The target is a glycoside hydrolase family 19 catalytic domain-containing protein from Mucilaginibacter.

Target sequence: MQSTPQLFDAIRSILGPLSQPQVDTVNAILQSCENHNVTDHRQIAYIIATGIHECGLKPIPESLGSREGRRYNNPDPITGQTYYGRGIVQLTWKDNYQTFANLLHIDLVHNPDLALQIPTAAEIAVIGMKGGIFTGVGLSKYFNDTITDAINCRKVINRLDQASLIAGYYGKVFNATA

Starting minibinder sequence: SEEELKREAQELFARSMEILKRTEPGSHDAEYMKQQILNAARAMAKGNFDMAIDFLEFVIDLE

Backbone model:
């Protein structure tokens, strides 16, 4: 999928005017898709739609209220770090930070705030959603030669909440690639 | 508490197995549920009952 005026017009129809970090996030997602051979425009559009919903296309930390009381917000006895949600897809839990630290060759386990950097957040989203790292189910389960299922593709991240809303974002983004 | 989380994870695990049993074998939902139950079992084996509960809630949400 190419970075085109039509793509950004579709995104603006959802989010309004875009800041430079939001533009950079879209371009980082597109570059990561290219680097990891994610070429199906449906899959790329769904990653962007997920980023629209989860973080407004700005890699962010999980809110203080949302992380309160969760065990991943307790300092790890070995690293002293916390592994609350960060980035485009809200990477959560030490095990998941370790997985991406190994995959990206970036020490996210000792430096979890690196998951907030735009290029890293895009790599985590693309690799994680393509590879089914978050739930065991990847994008190709729902977008392949016989299936187009933007509703159930929500299962790639964690649950069906907001599935129809995100599918709507997907439709606008995907139609801009035609 | 840790003991409360363990009990909740075990209860949700049992519920999730019952939901899977009532789900059409070989369906996309059944395969998804199996994967989430497996993810939960791995987390429970490490003592991470909070993480296990998150995975089991994915199954409960499909009931």
């Amino acid at each position: 999928m190419q970075s085109t005026p039509q793509l950004f017009d579709a995104i603006r129809s959802i989010l309004g005017p875009l800041s430079q970090p939001q533009v950079d996030t879209v371009n980082a997602i597109l570059q990561s898709c290219e680097n990891h051979n994610v070429t199906d425009h449906r899959q790329i559009a769904y990653i962007i739609a997920t980023g629209i919903h989860e973080c407004g296309l700005k890699p962010i930390p999980e809110s203080l209220g949302s992380r309160e009381g969760r065990r991943y917000n307790n300092p790890d006895p070995i690293t002293g770090q916390t592994y609350y949600g960060r980035g485009i897809v809200q990477l959560t839990w030490k095990d998941n930070y370790q997985t991406f630290a190994n995959l990206l060759h970036i020490d996210l386990v000792h430096n979890p705030d690196l998951a907030l950097q735009i290029p890293t957040a895009a790599e985590i989203a693309v690799i994680g959603m393509k590879g089914g790292i978050f739930t065991g189910v990847g994008l190709s389960k729902y977008f392949n030669d016989t299936i187009t299922d933007a509703i159930n593709c929500r299962k790639v991240i964690n649950r069906l909440d907001q599935a129809s809303l995100i599918a709507g974002y997907y439709g606008k983004v995907f139609n801009a690639t035609a | 508490s840790e003991e409360e989380l363990k009990r909740e994870a075990q209860e949700l695990f049992a519920r999730s197995m019952e939901i899977l049993k009532r789900t059409e074998p070989g369906s996309h939902d059944a395969e998804y549920m199996k994967q989430q139950i497996l993810n939960a079992a791995r987390a429970m084996a490490k003592g991470n009952f909070d993480m296990a509960i998150d995975f089991l809630e994915f199954v409960i949400d499909l009931e």

All structures and binding effects described here are computed rather than measured, and only experiments could confirm them.

The first mutant, D54L, is predicted to be strongly deleterious. In the parent sequence, Asp54 on the binder's third helix forms a salt bridge with the target's Arg70. Leucine is similar in size but uncharged, and the model finds no reliable bound arrangement with it. The likely cost is leaving the arginine without this acidic partner.

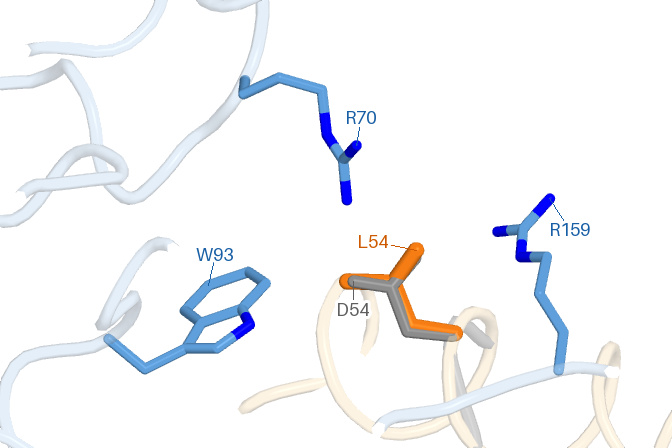
D54L overlaid on the parent's pose near target Arg70, Trp93 and Arg159, with the old side chain in gray, the new one in orange and target residues in blue. Dashes in these pictures mark polar contacts in a single prediction; the discussion ignores those that don't recur across predictions.

N39E scores far below the parent sequence. Asn39, on the binder's second helix, hydrogen bonds to the backbone of target Thr135, while the mutant cannot be placed with confidence. Glutamate is longer, charged and normally unable to donate a hydrogen bond, so it may be a poor substitute for an amide facing backbone atoms.

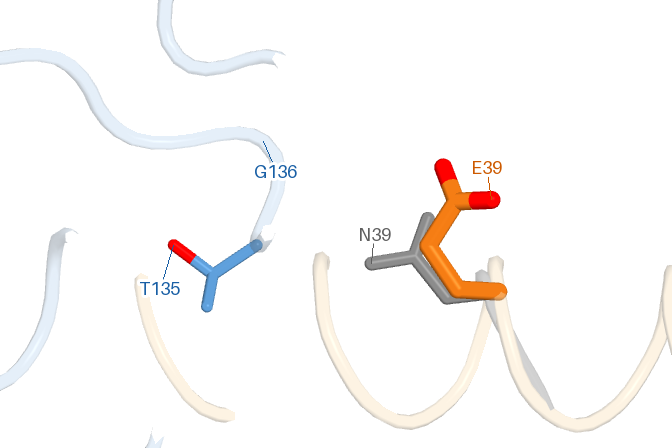
N39E overlaid on the parent's pose beside target Thr135 and Gly136.

K46W is much less likely to bind, by the model. Lys46, at the end of the binder's second helix, pairs with target Asp95. Tryptophan removes the positive charge and brings a bulky, rigid ring. Either change could explain why no dependable pose emerges.

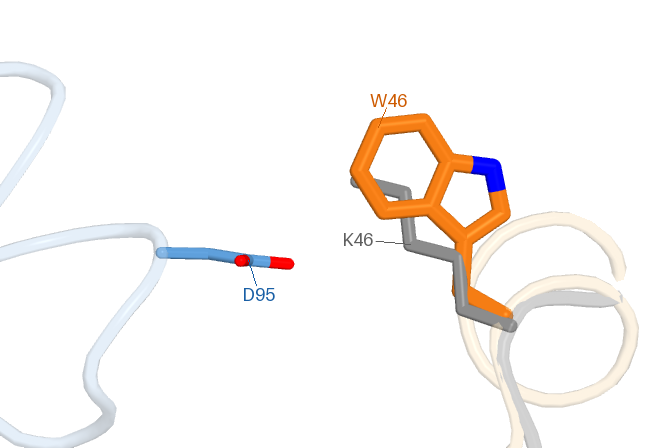
K46W overlaid on the parent's pose near target Asp95.

The replacement Q35K is predicted to destabilize the complex. Gln35 in the binder's second helix rests against target Gly136, and with lysine the binding mode becomes uncertain. This face of the target is rich in lysine and arginine, so another positive charge may be unwelcome.

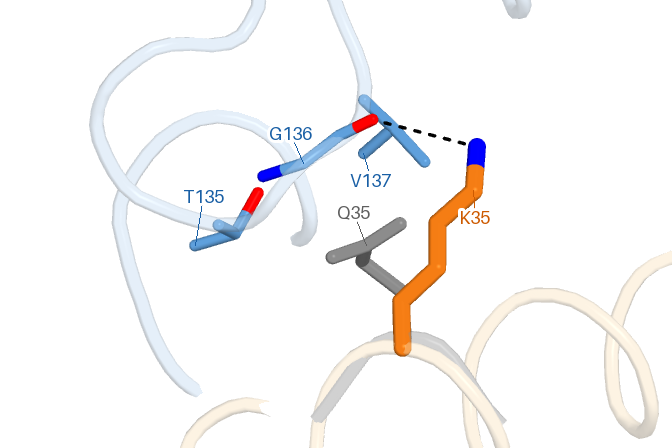
Q35K with target Thr135, Gly136 and Val137.

F58Q also scores below the parent sequence. From the third helix, the binder's Phe58 lies against Thr135, Asn158 and Arg159 in the target's loops. The glutamine mutant has no convincing pose, which suggests that a flexible polar chain cannot replace the broad packing surface of the ring.

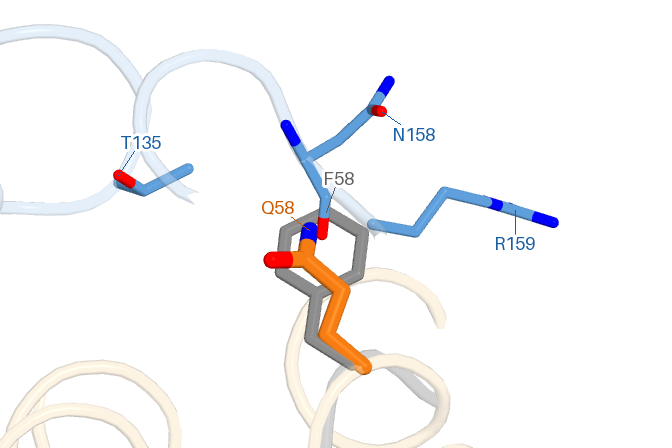
F58Q overlaid on the parent's pose among target Thr135, Asn158 and Arg159.

D61E is predicted to be deleterious. Asp61, near the end of the binder's third helix, only grazes target Arg159. Glutamate keeps the charge and adds one methylene, yet the model loses confidence in the pose. So faint a contact does not explain the result.

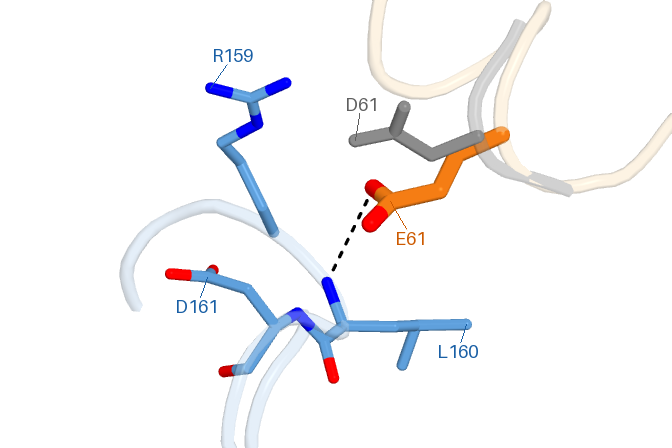
D61E near target Arg159, Leu160 and Asp161.

M51Q is predicted to be beneficial. Met51 on the binder's third helix packs against target Trp93. Glutamine preserves that packing and adds a hydrogen bond to target Asp95, although the binder's Asn48 loses its own contact with Trp93. An amide plausibly suits this spot because it can lie against the ring while satisfying a nearby carboxylate. This mutant becomes the parent sequence.

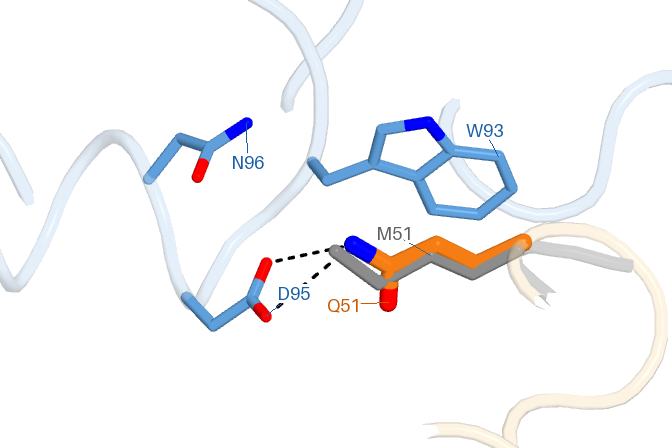
M51Q with target Trp93, Asp95 and Asn96.

D50Y falls far below the new parent sequence. The binder's Asp50, early in the third helix, forms a salt bridge with target Arg70, hydrogen bonds to the backbone of Arg71, and packs against Arg71 and Trp93. Tyrosine yields no trustworthy complex, probably because a large neutral ring cannot reproduce the carboxylate's polar interactions.

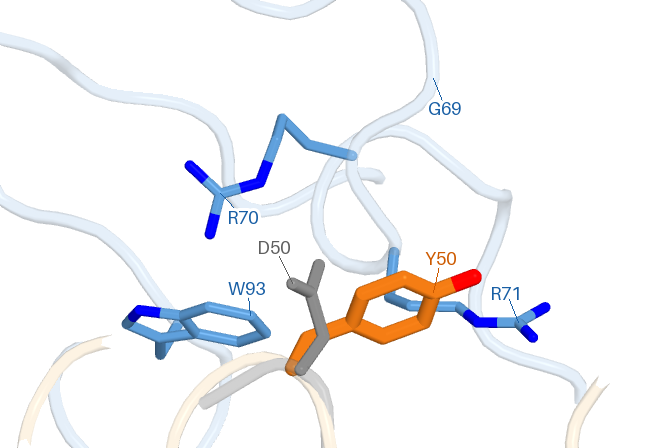
D50Y overlaid on the parent's pose beside target Gly69, Arg70, Arg71 and Trp93.

By the model, D61N is less likely to bind. In the current parent sequence, the binder's Asp61 packs against target Arg159 and forms a salt bridge with it. Asparagine has nearly the same shape but no charge, and only brushes the arginine. Together with D61E, this suggests that both the charge and the short reach of aspartate matter.

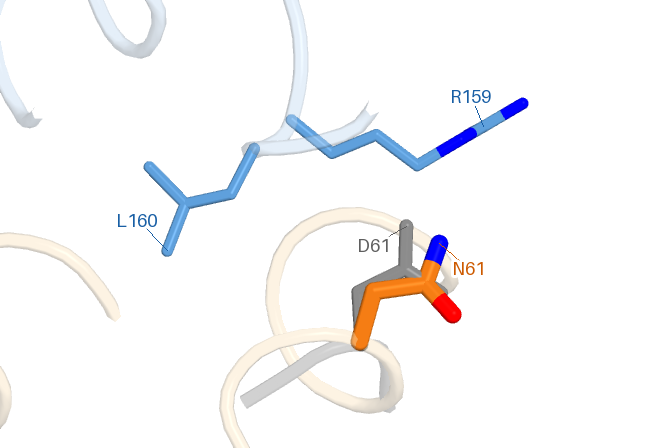
D61N next to target Arg159 and Leu160.

F58R is predicted to destabilize the complex greatly. Arginine retains Phe58's packing against target Asn158 and Arg159 but loses Thr135. Elsewhere, the binder's Tyr32 gains a hydrogen bond to the Asn158 backbone, and its His28 loses contact with target Lys141. As with glutamine, the missing ring probably hurts, and a positive charge beside Arg159 may add to the penalty.

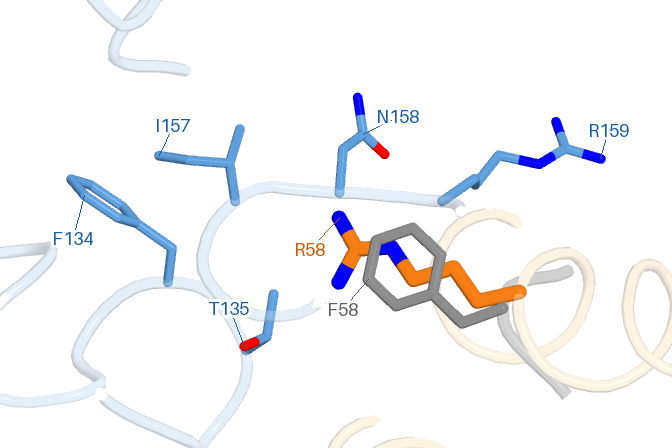
F58R among target Phe134, Thr135, Ile157, Asn158 and Arg159.

F55T scores far below the parent sequence. Phe55, in the binder's third helix, makes only marginal contact with target Phe134, and threonine makes no persistent contact with the target. That small difference hardly accounts for the drop. Phenylalanine may instead support the binder's own helix packing.

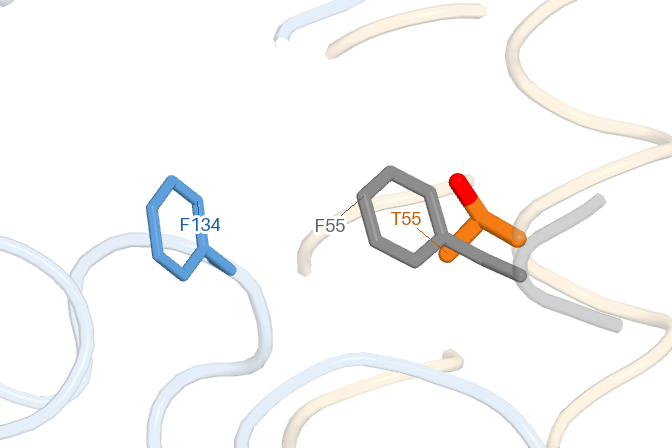
F55T near target Phe134.

The replacement F55W is predicted to be strongly deleterious too. In place of the light touch on target Phe134, the larger ring leaves the model unable to settle on a pose. With both a smaller and a larger residue disfavored, binder position 55 appears to need a close fit, though the interface contacts do not show why.

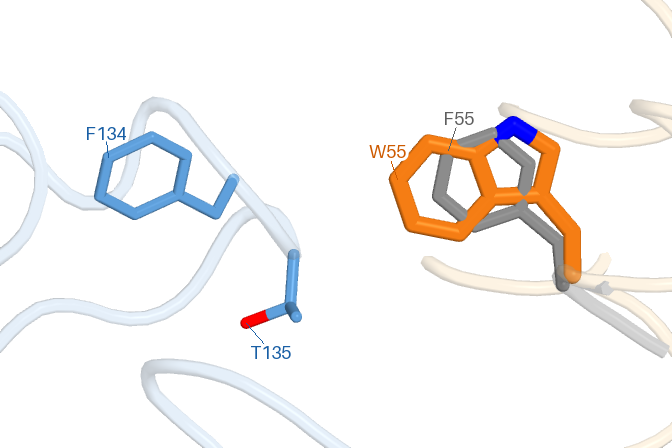
F55W near target Phe134 and Thr135.

D50E is predicted to stabilize the complex. Glutamate keeps Asp50's salt bridge to target Arg70, its hydrogen bond to the Arg71 backbone, and its packing against Arg71 and Trp93. It also packs against Arg70, and the binder's Asp61 gains a hydrogen bond to the backbone of target Leu160. Unlike tyrosine, glutamate retains the carboxylate, and its extra length seems to improve the fit. D50E joins M51Q in the parent sequence.

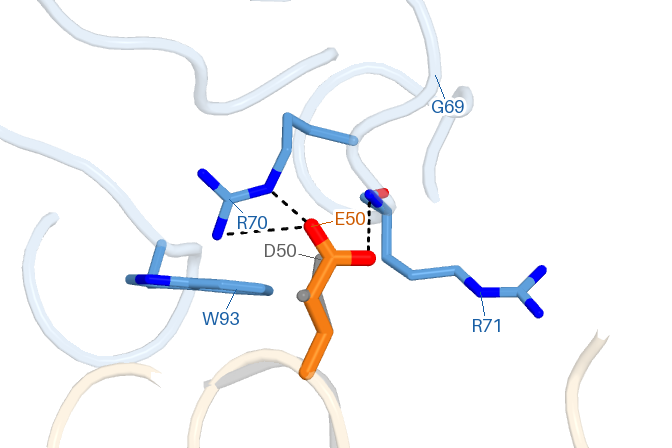
D50E with target Gly69, Arg70, Arg71 and Trp93.

Q36Y is far less likely to bind, according to the model. Like Asn39, Gln36 reaches from the binder's second helix to hydrogen bond with the backbone of target Thr135. The tyrosine mutant has no well-defined pose, perhaps because its rigid ring crowds the loop and cannot put a polar group where the amide sat.

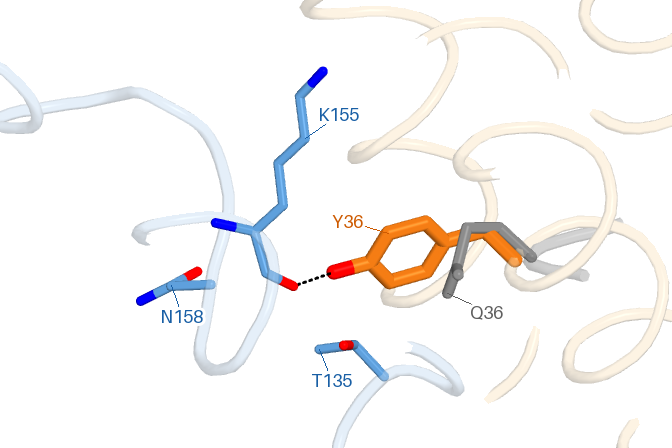
Q36Y with target Thr135, Lys155 and Asn158.

H28D scores above the parent sequence. His28, at the start of the binder's second helix, packs against target Lys141 and Tyr142 and hydrogen bonds to the tyrosine. Aspartate gives up Lys141, keeps both interactions with Tyr142, and adds a salt bridge to target Lys155. The binder's Tyr32 also loses its packing on target Val137 and gains a hydrogen bond to the Asn158 backbone. That bond appeared in the disfavored F58R as well, so the new charge pair is the likelier source of the gain. This replacement is kept.

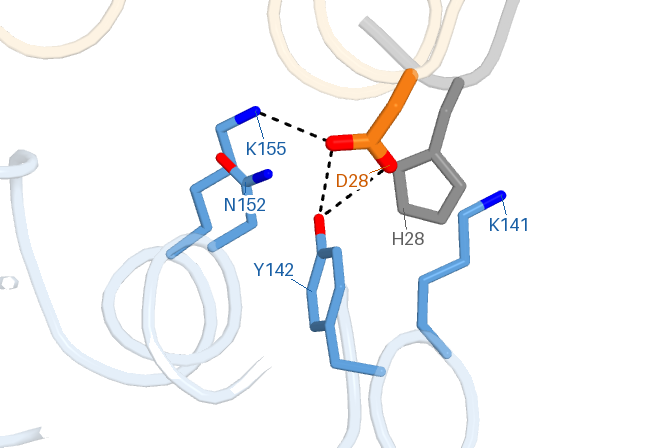
H28D with target Lys141, Tyr142, Asn152 and Lys155.

The best design overall combines H28D/D50E/M51Q. It scores far above the starting minibinder, and its interface is modelled with confidence.

Final sequence: SEEELKREAQELFARSMEILKRTEPGSDDAEYMKQQILNAARAMAKGNFEQAIDFLEFVIDLE

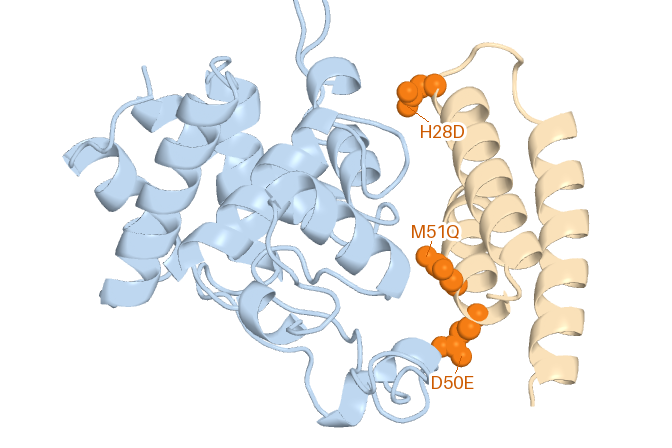
The whole final complex, with the target in pale blue, the binder in pale orange and the side chains that differ from the start as orange spheres.

For this target, the predictions favor acidic binder residues facing its basic side chains: Glu50 and Asp54 at Arg70, Asp28 and Asp29 at Lys155, Asp61 at Arg159, and Glu2 at Arg71, although positions 2 and 29 are untested. Length matters too, with glutamate preferred at 50 and aspartate at 61. Neutral amides suit the rest of the polar interface, with Gln35, Gln36 and Asn39 along the target's Thr135–Gly136 loop and Gln51 between its Trp93 and Asp95. The binder's Phe58 supplies aromatic packing against target Thr135, Asn158 and Arg159. Phe55 and Lys46 are also worth keeping, even though neither makes a steady target contact in the final model.

The predictions argue against removing the carboxylates at binder positions 50, 54 and 61, adding positive charge at 35 or 58, placing glutamate at 39, or putting bulky rings at 36, 46 and 50. They favor modest replacements that preserve a residue's main contacts while adding a hydrogen bond, a salt bridge or a little more packing.